# Side-chain swaps in a minibinder against an arabinoxylan arabinofuranohydrolase

We begin with a 77-residue minibinder that rests its helices on a loop-rich surface of an arabinoxylan arabinofuranohydrolase from Actinomycetes. Every structure and outcome here is a model's prediction, and none comes from an experiment.

The target: MTTIDRDAAAGPSGSASTVRGLLADPSLLVVDDRWYLYPTTDGSEGWAADAFHAWSSPDLVTWREEGEVLRLGRDVDWASDHAWAPAPFERDGVFYLYFTAEQSIGVARSDSPTGPFVDLGRPLVARGDYPGTAIDPSVFADDDGTVHLLWGNGVAHIVPLAPDLVSFDPAAVRSWTPAGFREAVSIHRHAGVCYATWSENDTREADYRVRWAQAPHPTGPWTDGGVLLEKRPELGILGTGHHAVHRVPGTDDWIIAYHRFAIPSGNGHRREVVFDRLHHLPGGGLVPVVPSLDHLRLPLPARPR

The starting binder: MKEELKELVYKNLDEELQYMLDKLSKRYFYNEDDLNDYVVVLMGIQLKRKGVDVDYNEIVKMSPEEAYEKYKKYLEK

Folding the sequences together gives this model.
């Protein structure tokens, strides 16, 4: 395999995707003056990743590989394959990584954004506990101090986590199916408004895309907003979805991290991570994202020497 | 895009979208194409608010000049 085109293996557009490799399902955390990225390892038939890795960057352009942070089988004894869709969260210097493993959702904890992460020892949400498939966790910390876990394929679920962030009351789970819902639901709040965002269509297909809705409360009632992010086939941009939304701390600058088919020869198993700006209308609403072949540079201040 | 066109678009956006255009003009645009794309999106939002059936997939393929020329009679109402 030494004759393989390096561009095909590493993602062919260095100017548009700044993180090398076939990666999907991105989520970010800001720690001190660095972005930390936690994606799904991509490029295998059947999405057969078995570990999670992290990268860090001061600006979303220059990346340092932080390495493997959690390995199924070795670090997680209840699952050995299908390591998907990690979602980081931090509180009081403790780092949580929610993740998919074999269609169950786990959580692991560390004192560092790069591990070692220690798994709970059992699924947080086990396969079969709720309608749909237990994949694609995300975390929403609301202004009232409530931390919500979201997940689902086919049906979206949301629950307030207990203060330990590793348990919840099953009676408090709420479920719904937003318009066109397939998977990858998340919620954020801006200027008093909750926004739900999710993926529509099949991630294997070029028309995988993100939709949105808004509400006063994280459980609704939802007003459909339509499409937030979709393909630009005239630029070769296809399969855009499975996003995470993040605010730059201390600012009103927001980003959307998502994947697309790796350019030029990717597909639903060969994806690459990209970043764009996310804009909110002051009176409510999201401005549709326009994907491009350019990259986003978004520096965090360097720490004093 | 030409500054004359930017001013014409601006004048025909409601206050909320005028604020957004001002904000976007100050943001981290790495090239003119990024700003042009979002100006077209803002026109699309304004048109939808005026009840015009706009397909975002179609309008984002236009330059700001093409979009304004096609829709100016609705924008300037």
């Amino acid at each position: 395999m030494t004759t393989i085109d390096r561009d095909a293996a590493a993602g062919p557009s260095g100017s548009a995707s700044t993180v090398r490799g076939l990666l999907a399902d991105p989520s970010l955390l800001v720690v001190d003056d660095r972005w930390y990225l936690y994606p799904t390892t991509d490029g295998s038939e059947g999405w057969a990743a078995d570990a999670f890795h992290a990268w860090s960057s001061p600006d979303l352009v220059t990346w340092r590989e932080e390495g493997e942070v959690l390995r199924l089988g070795r670090d997680v004894d209840w699952a050995s394959d299908h390591a998907w869709a990690p979602a980081p969260f931090e509180r009081d210097g403790v780092f949580y990584l929610y993740f998919t493993a074999e269609q169950s959702i786990g959580v692991a904890r560390s004192d560092s954004p790069t591990g070692p992460f220690v798994d709970l020892g059992r699924p947080l949400v086990a396969r079969g506990d709720y309608p749909g498939t237990a994949i694609d966790p995300s975390v929403f910390a609301d202004d009232d101090g409530t931390v919500h876990l979201l997940w689902g394929n086919g049906v979206a679920h949301i629950v307030p986590l207990a203060p330990d962030l590793v348990s919840f009351d099953p009676a408090a789970v709420r479920s719904w199916t937003p318009a066109g819902f397939r998977e990858a639901v998340s919620i954020h709040r801006h200027a008093g408004v909750c926004y739900a965002t999710w993926s529509e269509n099949d991630t294997r297909e070029a028309d995988y895309r993100v939709r949105w809705a808004q509400a006063p409360h994280p459980t609704g009632p939802w007003t459909d907003g339509g499409v937030l992010l979709e393909k630009r086939p005239e630029l070769g941009i296809l399969g855009t979805g499975h996003h995470a939304v993040h605010r730059v701390p201390g600012t009103d600058d927001w980003i959307i991290a998502y994947h697309r088919f790796a350019i030029p020869s990717g597909n639903g198993h060969r994806r690459e991570v990209v970043f764009d700006r996310l804009h909110h209308l002051p009176g409510g609403g999201l401005v549709p994202v326009v994907p491009s072949l350019d990259h986003l540079r978004l520096p965090l201040p360097a720490r004093p020497r | 895009m030409k500054e004359e066109l930017k001013e014409l678009v601006y004048k025909n956006l409601d206050e909320e979208l005028q604020y957004m255009l001002d904000k976007l003009s100050k943001r981290y645009f790495y090239n003119e194409d990024d700003l042009n794309d979002y100006v077209v999106v803002l026109m699309g939002i304004q048109l939808k608010r005026k009840g015009v059936d706009v397909d975002y997939n179609e309008i984002v393929k236009m330059s700001p000049e093409e979009a304004y020329e096609k829709y100016k009679k609705y924008l300037e109402k």

Swaps are always in the binder, and residues numbered above 200 are the target's. On binder helix 2, E16, Y19, M20 and L24 cover the target loop bearing H279, L281 and P282, while K23 and R27 form salt bridges with D252 and D253. In the following loop, Y30 lies along H295 to R297 and N31 hydrogen-bonds to D294. Helix 3 pairs D37 with R232, sets Y38 against H279, V287 and V290, and brings V41 to P288. Helix 4 reaches P288, E230 and E234.

We compare each mutant with the working design, the best one so far.

## D34→N, D37→L, I45→L and R49→A

Together, these swaps are predicted to destabilize the complex greatly. L37 still meets R232 but cannot form a salt bridge. N34 removes a negative charge beside D294, L45 settles against V287 and P288, and A49 gives up a faint touch on L281. The binder shifts, and Y38 loses its hydrogen bond to the V290 backbone. The lost polar contacts may outweigh the added packing.

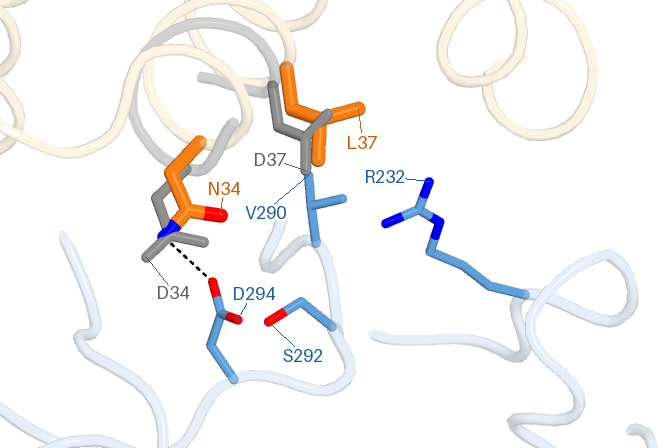
D37→L and D34→N near target R232, V290 and D294, with old side chains gray, new ones orange and target residues blue. Only one of the repeated predictions is pictured each time, with dashes for its possible hydrogen bonds; a bond that most other predictions lack is treated as absent in the text.

## E16→H

With E16→H alone, predicted binding is much weaker. Glutamate lies against L281 and P282 and hydrogen-bonds to the G283 backbone, whereas the mutant cannot be placed reliably. A largely neutral ring may be a poor substitute for a carboxylate beside this loop.

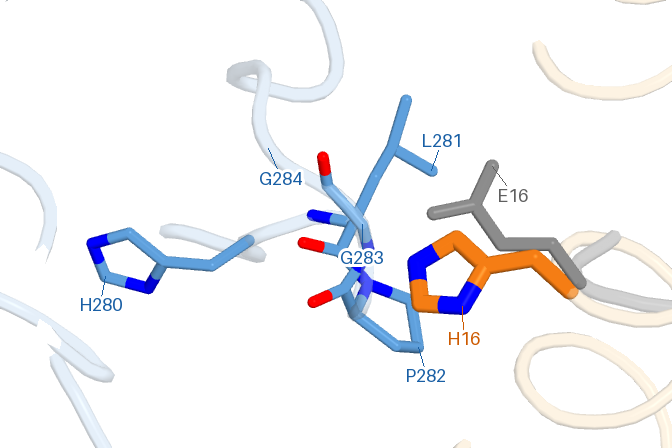
E16→H, overlaid on the earlier pose, near target L281, P282 and G283.

## E16→V, L17→F, Y30→Q and Y38→E

This mutant underperforms badly in silico, and its placement is uncertain. Valine cannot keep the side-chain hydrogen bond to G283, and E38 puts a charge where a ring covered V287 and V290. Either could be costly, but we cannot separate them from the other swaps.

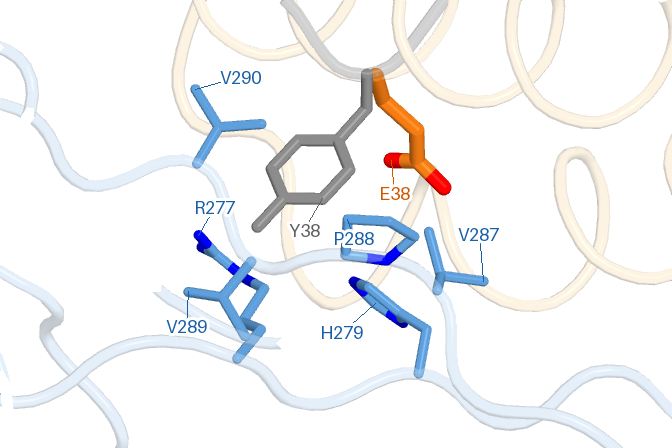
Y38→E, overlaid on the earlier pose, among target H279, V287 and V290.

## E16→Y, R27→D, V41→W and V60→Y

The combination is expected to hurt a great deal. No dependable pose emerges, so we reason from the old contacts. D27 would face D253 with a like charge in place of a salt bridge, and tryptophan may be too bulky where V41 meets P288.

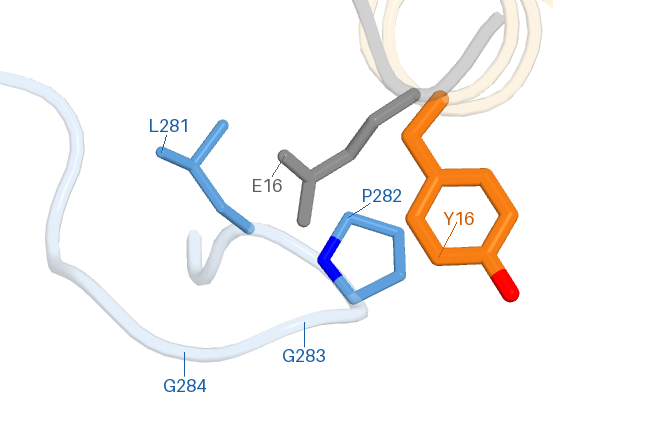
E16→Y, overlaid on the earlier pose, beside target L281 to G284.

## E16→Q, R27→Y, Y28→G and Y38→F

Predicted binding is far weaker with this set, and the binder's position is unresolved. Y27 cannot keep the salt bridge to D253, F38 lacks the hydroxyl for bonding to the V290 backbone, and glycine may loosen helix 2. Any of these could contribute.

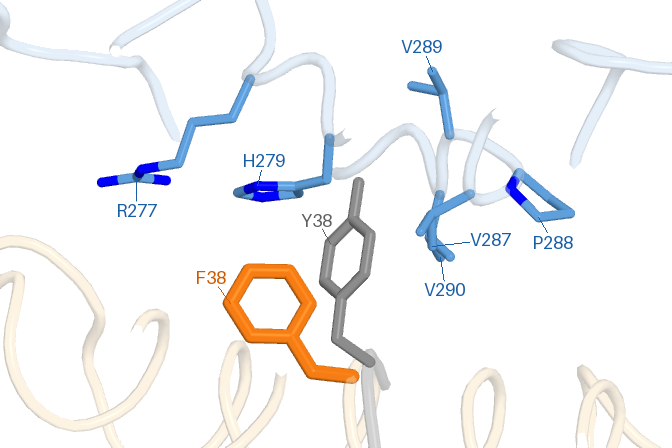
Y38→F, overlaid on the earlier pose, with target H279, V287 and V290.

## Y28→L

On its own, Y28→L is predicted to be strongly deleterious. The tyrosine only grazes R277, yet the leucine mutant has no trustworthy pose. The starting contacts do not explain so large a loss.

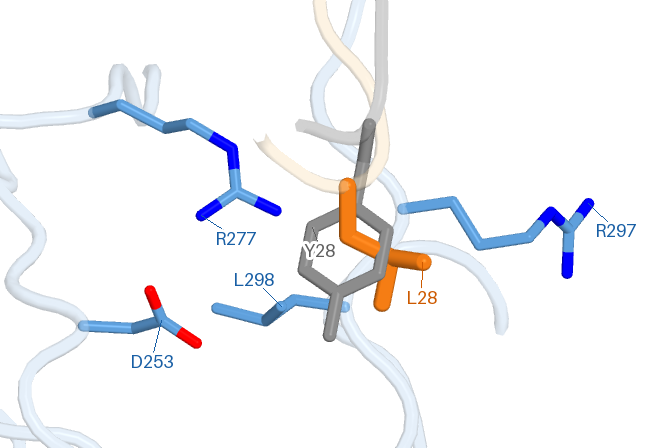
Y28→L near target D253, R277, R297 and L298.

## Y19→K, Y28→F, Y30→D and V41→A

In silico, these swaps underperform by a wide margin. They replace side chains resting on P282, P288 and the stretch from H295 to R297, and remove the hydroxyl of Y28. Without a reliable pose, we cannot say which contacts survive. The starting sequence remains the working design.

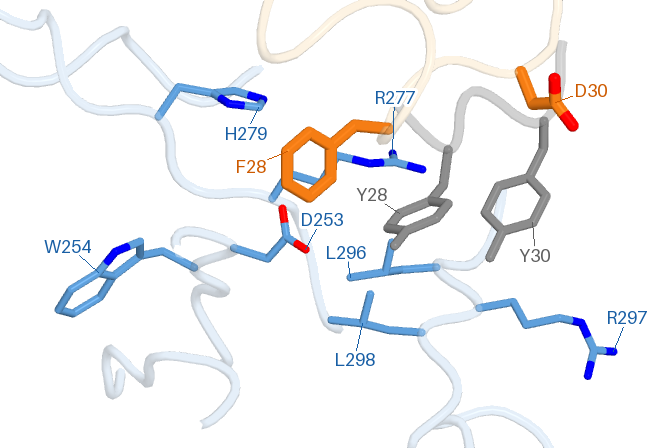
Y30→D and Y28→F, overlaid on the earlier pose, near target R277, H279, L296 and R297.

## Y30→D

Taken alone, Y30→D is predicted to stabilize the complex, and it enters the working design. Tyrosine lay along H295, L296 and R297 and bonded to the R297 backbone, while aspartate makes no lasting target contact. Elsewhere, M20 leaves H279 and Y28 gains a hydrogen bond to it. Releasing the binder's loop may let helix 2 sit more favorably. So the previous mutant's loss is not due to this swap by itself.

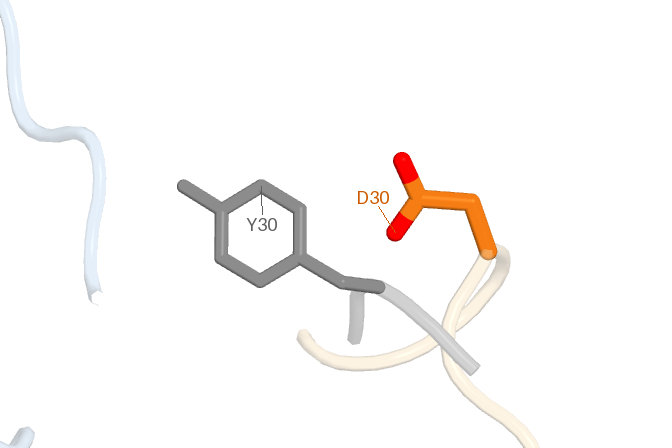
Y30→D, with the old binder overlaid on the new pose and no target residue close enough to draw.

## D37→H

Histidine at 37 is expected to hurt severely. Aspartate pairs with R232 and lies against V290, and the mutant has no well-defined position. Lost charge, added bulk or both may be responsible.

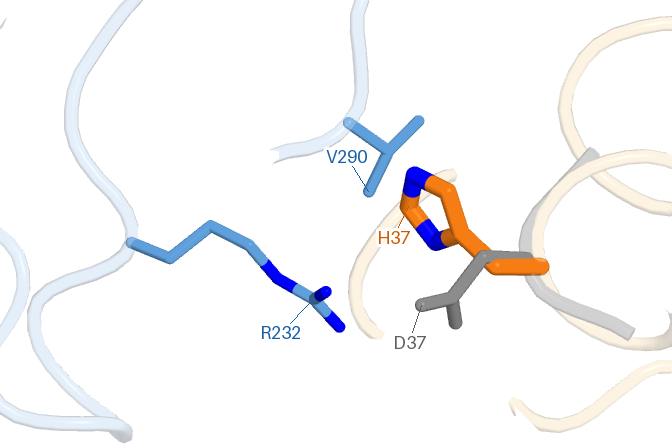
D37→H, overlaid on the earlier pose, beside target R232 and V290.

## N31→R

Predicted binding is weaker with N31→R. The hydrogen bond to D294 gives way to a salt bridge and packing with the same residue. That looks attractive, so the contacts do not account for the result, though pinning down a long, flexible side chain may carry a cost.

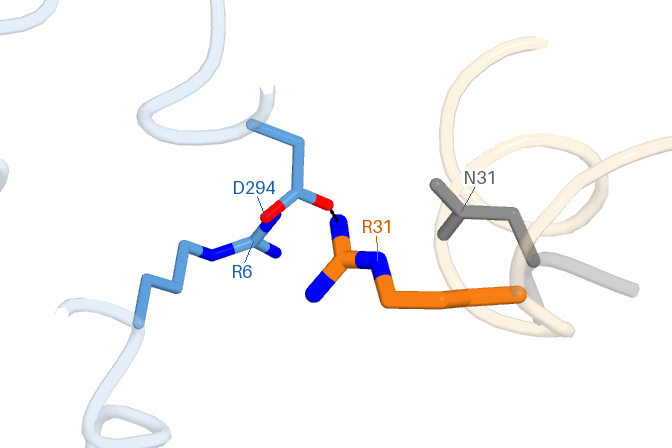
N31→R with target R6 and D294.

## N57→A

This swap outperforms the working design in silico, and we carry it forward. N57 by now only brushes E230, whereas alanine sits against it, although Y38 loses contact with H279. Alanine favors helices and may steady helix 4 while allowing a closer approach.

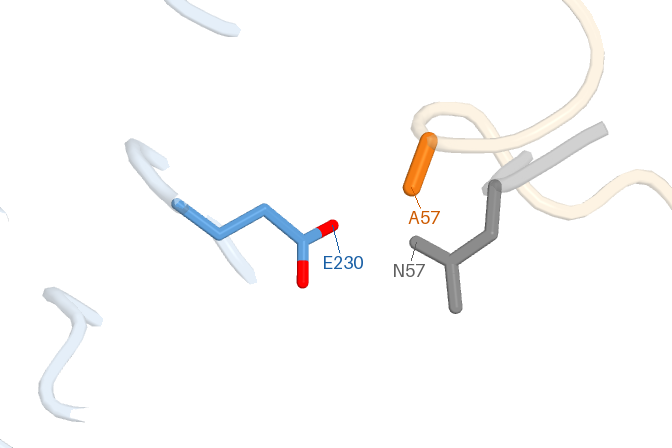
N57→A beside target E230.

## E16→R, D34→M, Y56→E and V60→F

These swaps are predicted to destabilize the complex sharply. The binder adopts a different pose: R16 abandons P282 and G283 for a salt bridge with D276 and contacts with V290 and S292. F60 lands on P282, while position 56 trades P288 for a like-charge encounter with D252. The new contacts apparently do not make up for the old arrangement.

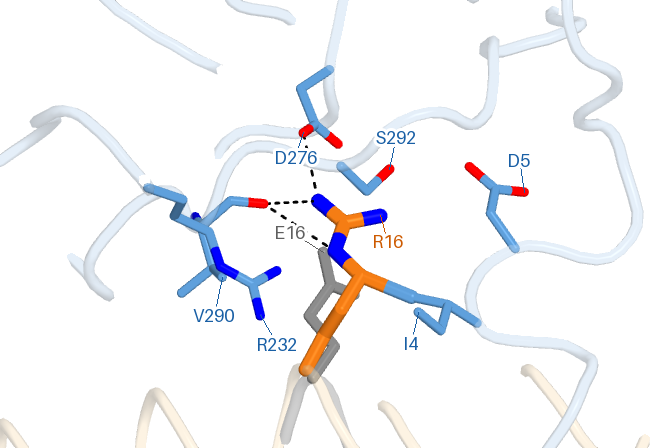
E16→R, with the old binder overlaid on the new pose, near target D276, V290 and S292.

## D34→M

By itself, D34→M is predicted to be neutral, so D34 stays. Methionine removes the like charge near D294 but only skims that residue and S292. Y38 regains H279 and loses V289. Any repulsion here seems to cost little.

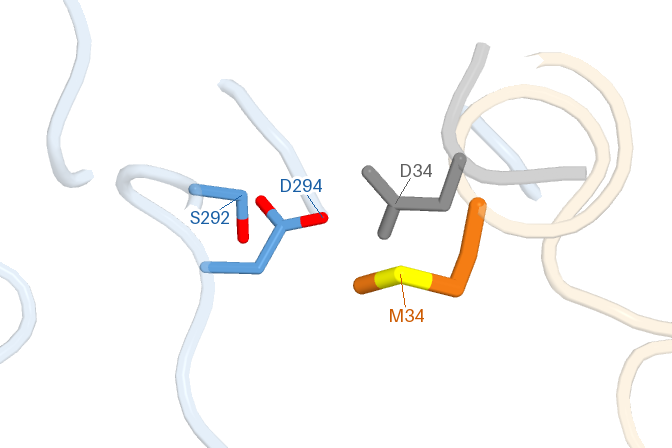
D34→M near target S292 and D294.

## E16→D, F29→K, D37→G and V60→L

As a group, these swaps are predicted to be beneficial, and all join the working design. D16 keeps P282 but loses the G283 hydrogen bond, K29 drops a slight contact with H279, and G37 gives up the R232 salt bridge. L60 rests on V290, which valine scarcely reached.

Elsewhere, L17 gains L281, M20 moves from P282 to V287, Y38 exchanges V289 for H279, and K61 leaves E234. Better nonpolar packing may compensate for the lost polar bonds, though no single swap can take the credit. Since those bonds are dispensable here, the earlier histidine losses may partly reflect shape.

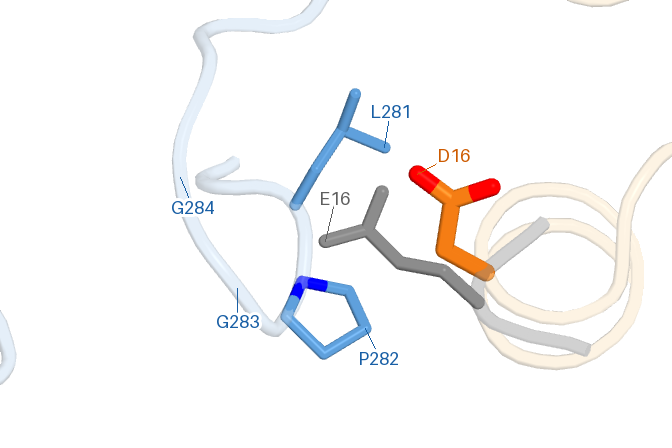
E16→D beside target L281, P282, G283 and G284.

## Y19→S

Predicted binding is about the same with Y19→S, and the working design keeps Y19. Serine retains little of the ring's contact with P282, while M20 gains H279. Either the changes offset each other or the ring contributes little.

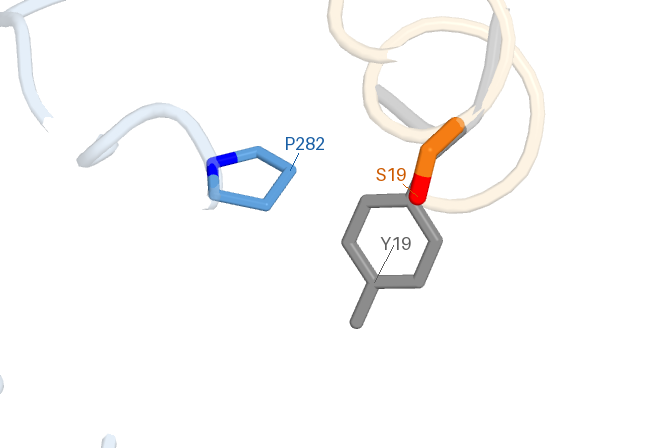
Y19→S beside target P282.

## The final design and what the target wants

The best design carries E16→D, F29→K, Y30→D, D37→G, N57→A and V60→L. It far outperforms the start in silico, and its interface is predicted with confidence.

Its sequence: MKEELKELVYKNLDEDLQYMLDKLSKRYKDNEDDLNGYVVVLMGIQLKRKGVDVDYAEILKMSPEEAYEKYKKYLEK

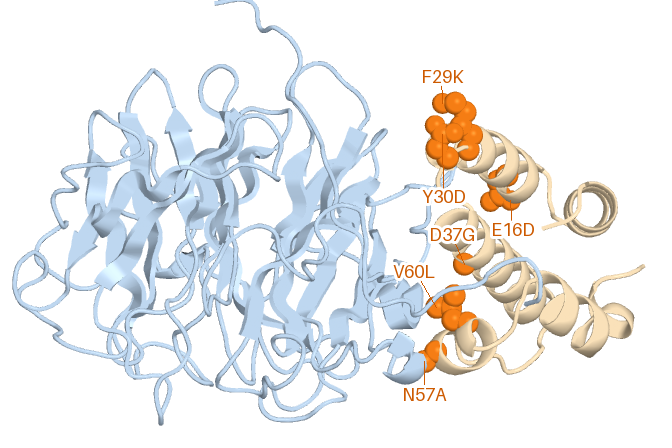
The whole final complex, with the target pale blue, the binder pale orange and side chains that differ from the start as orange spheres.

The predictions favor nonpolar coverage of target L281, V287, P288 and V290, supplied by binder L17, M20, Y38, V41, I45, Y56 and L60. Around this patch, Y28 hydrogen-bonds to H279, N31 to D294 and Y38 to the V290 backbone, while R27 pairs with D253. Single swaps favor tyrosine over leucine at 28, aspartate over tyrosine at 30, asparagine over arginine at 31 and alanine over asparagine at 57. The case for R27 and Y38 rests on contacts and combined swaps.

The favored designs also keep an acid at 16 and aspartate or glycine at 37, while 19 tolerates serine and 34 methionine. The predictions argue against histidine at 16 or 37, and against assuming that an extra salt bridge means a better fit.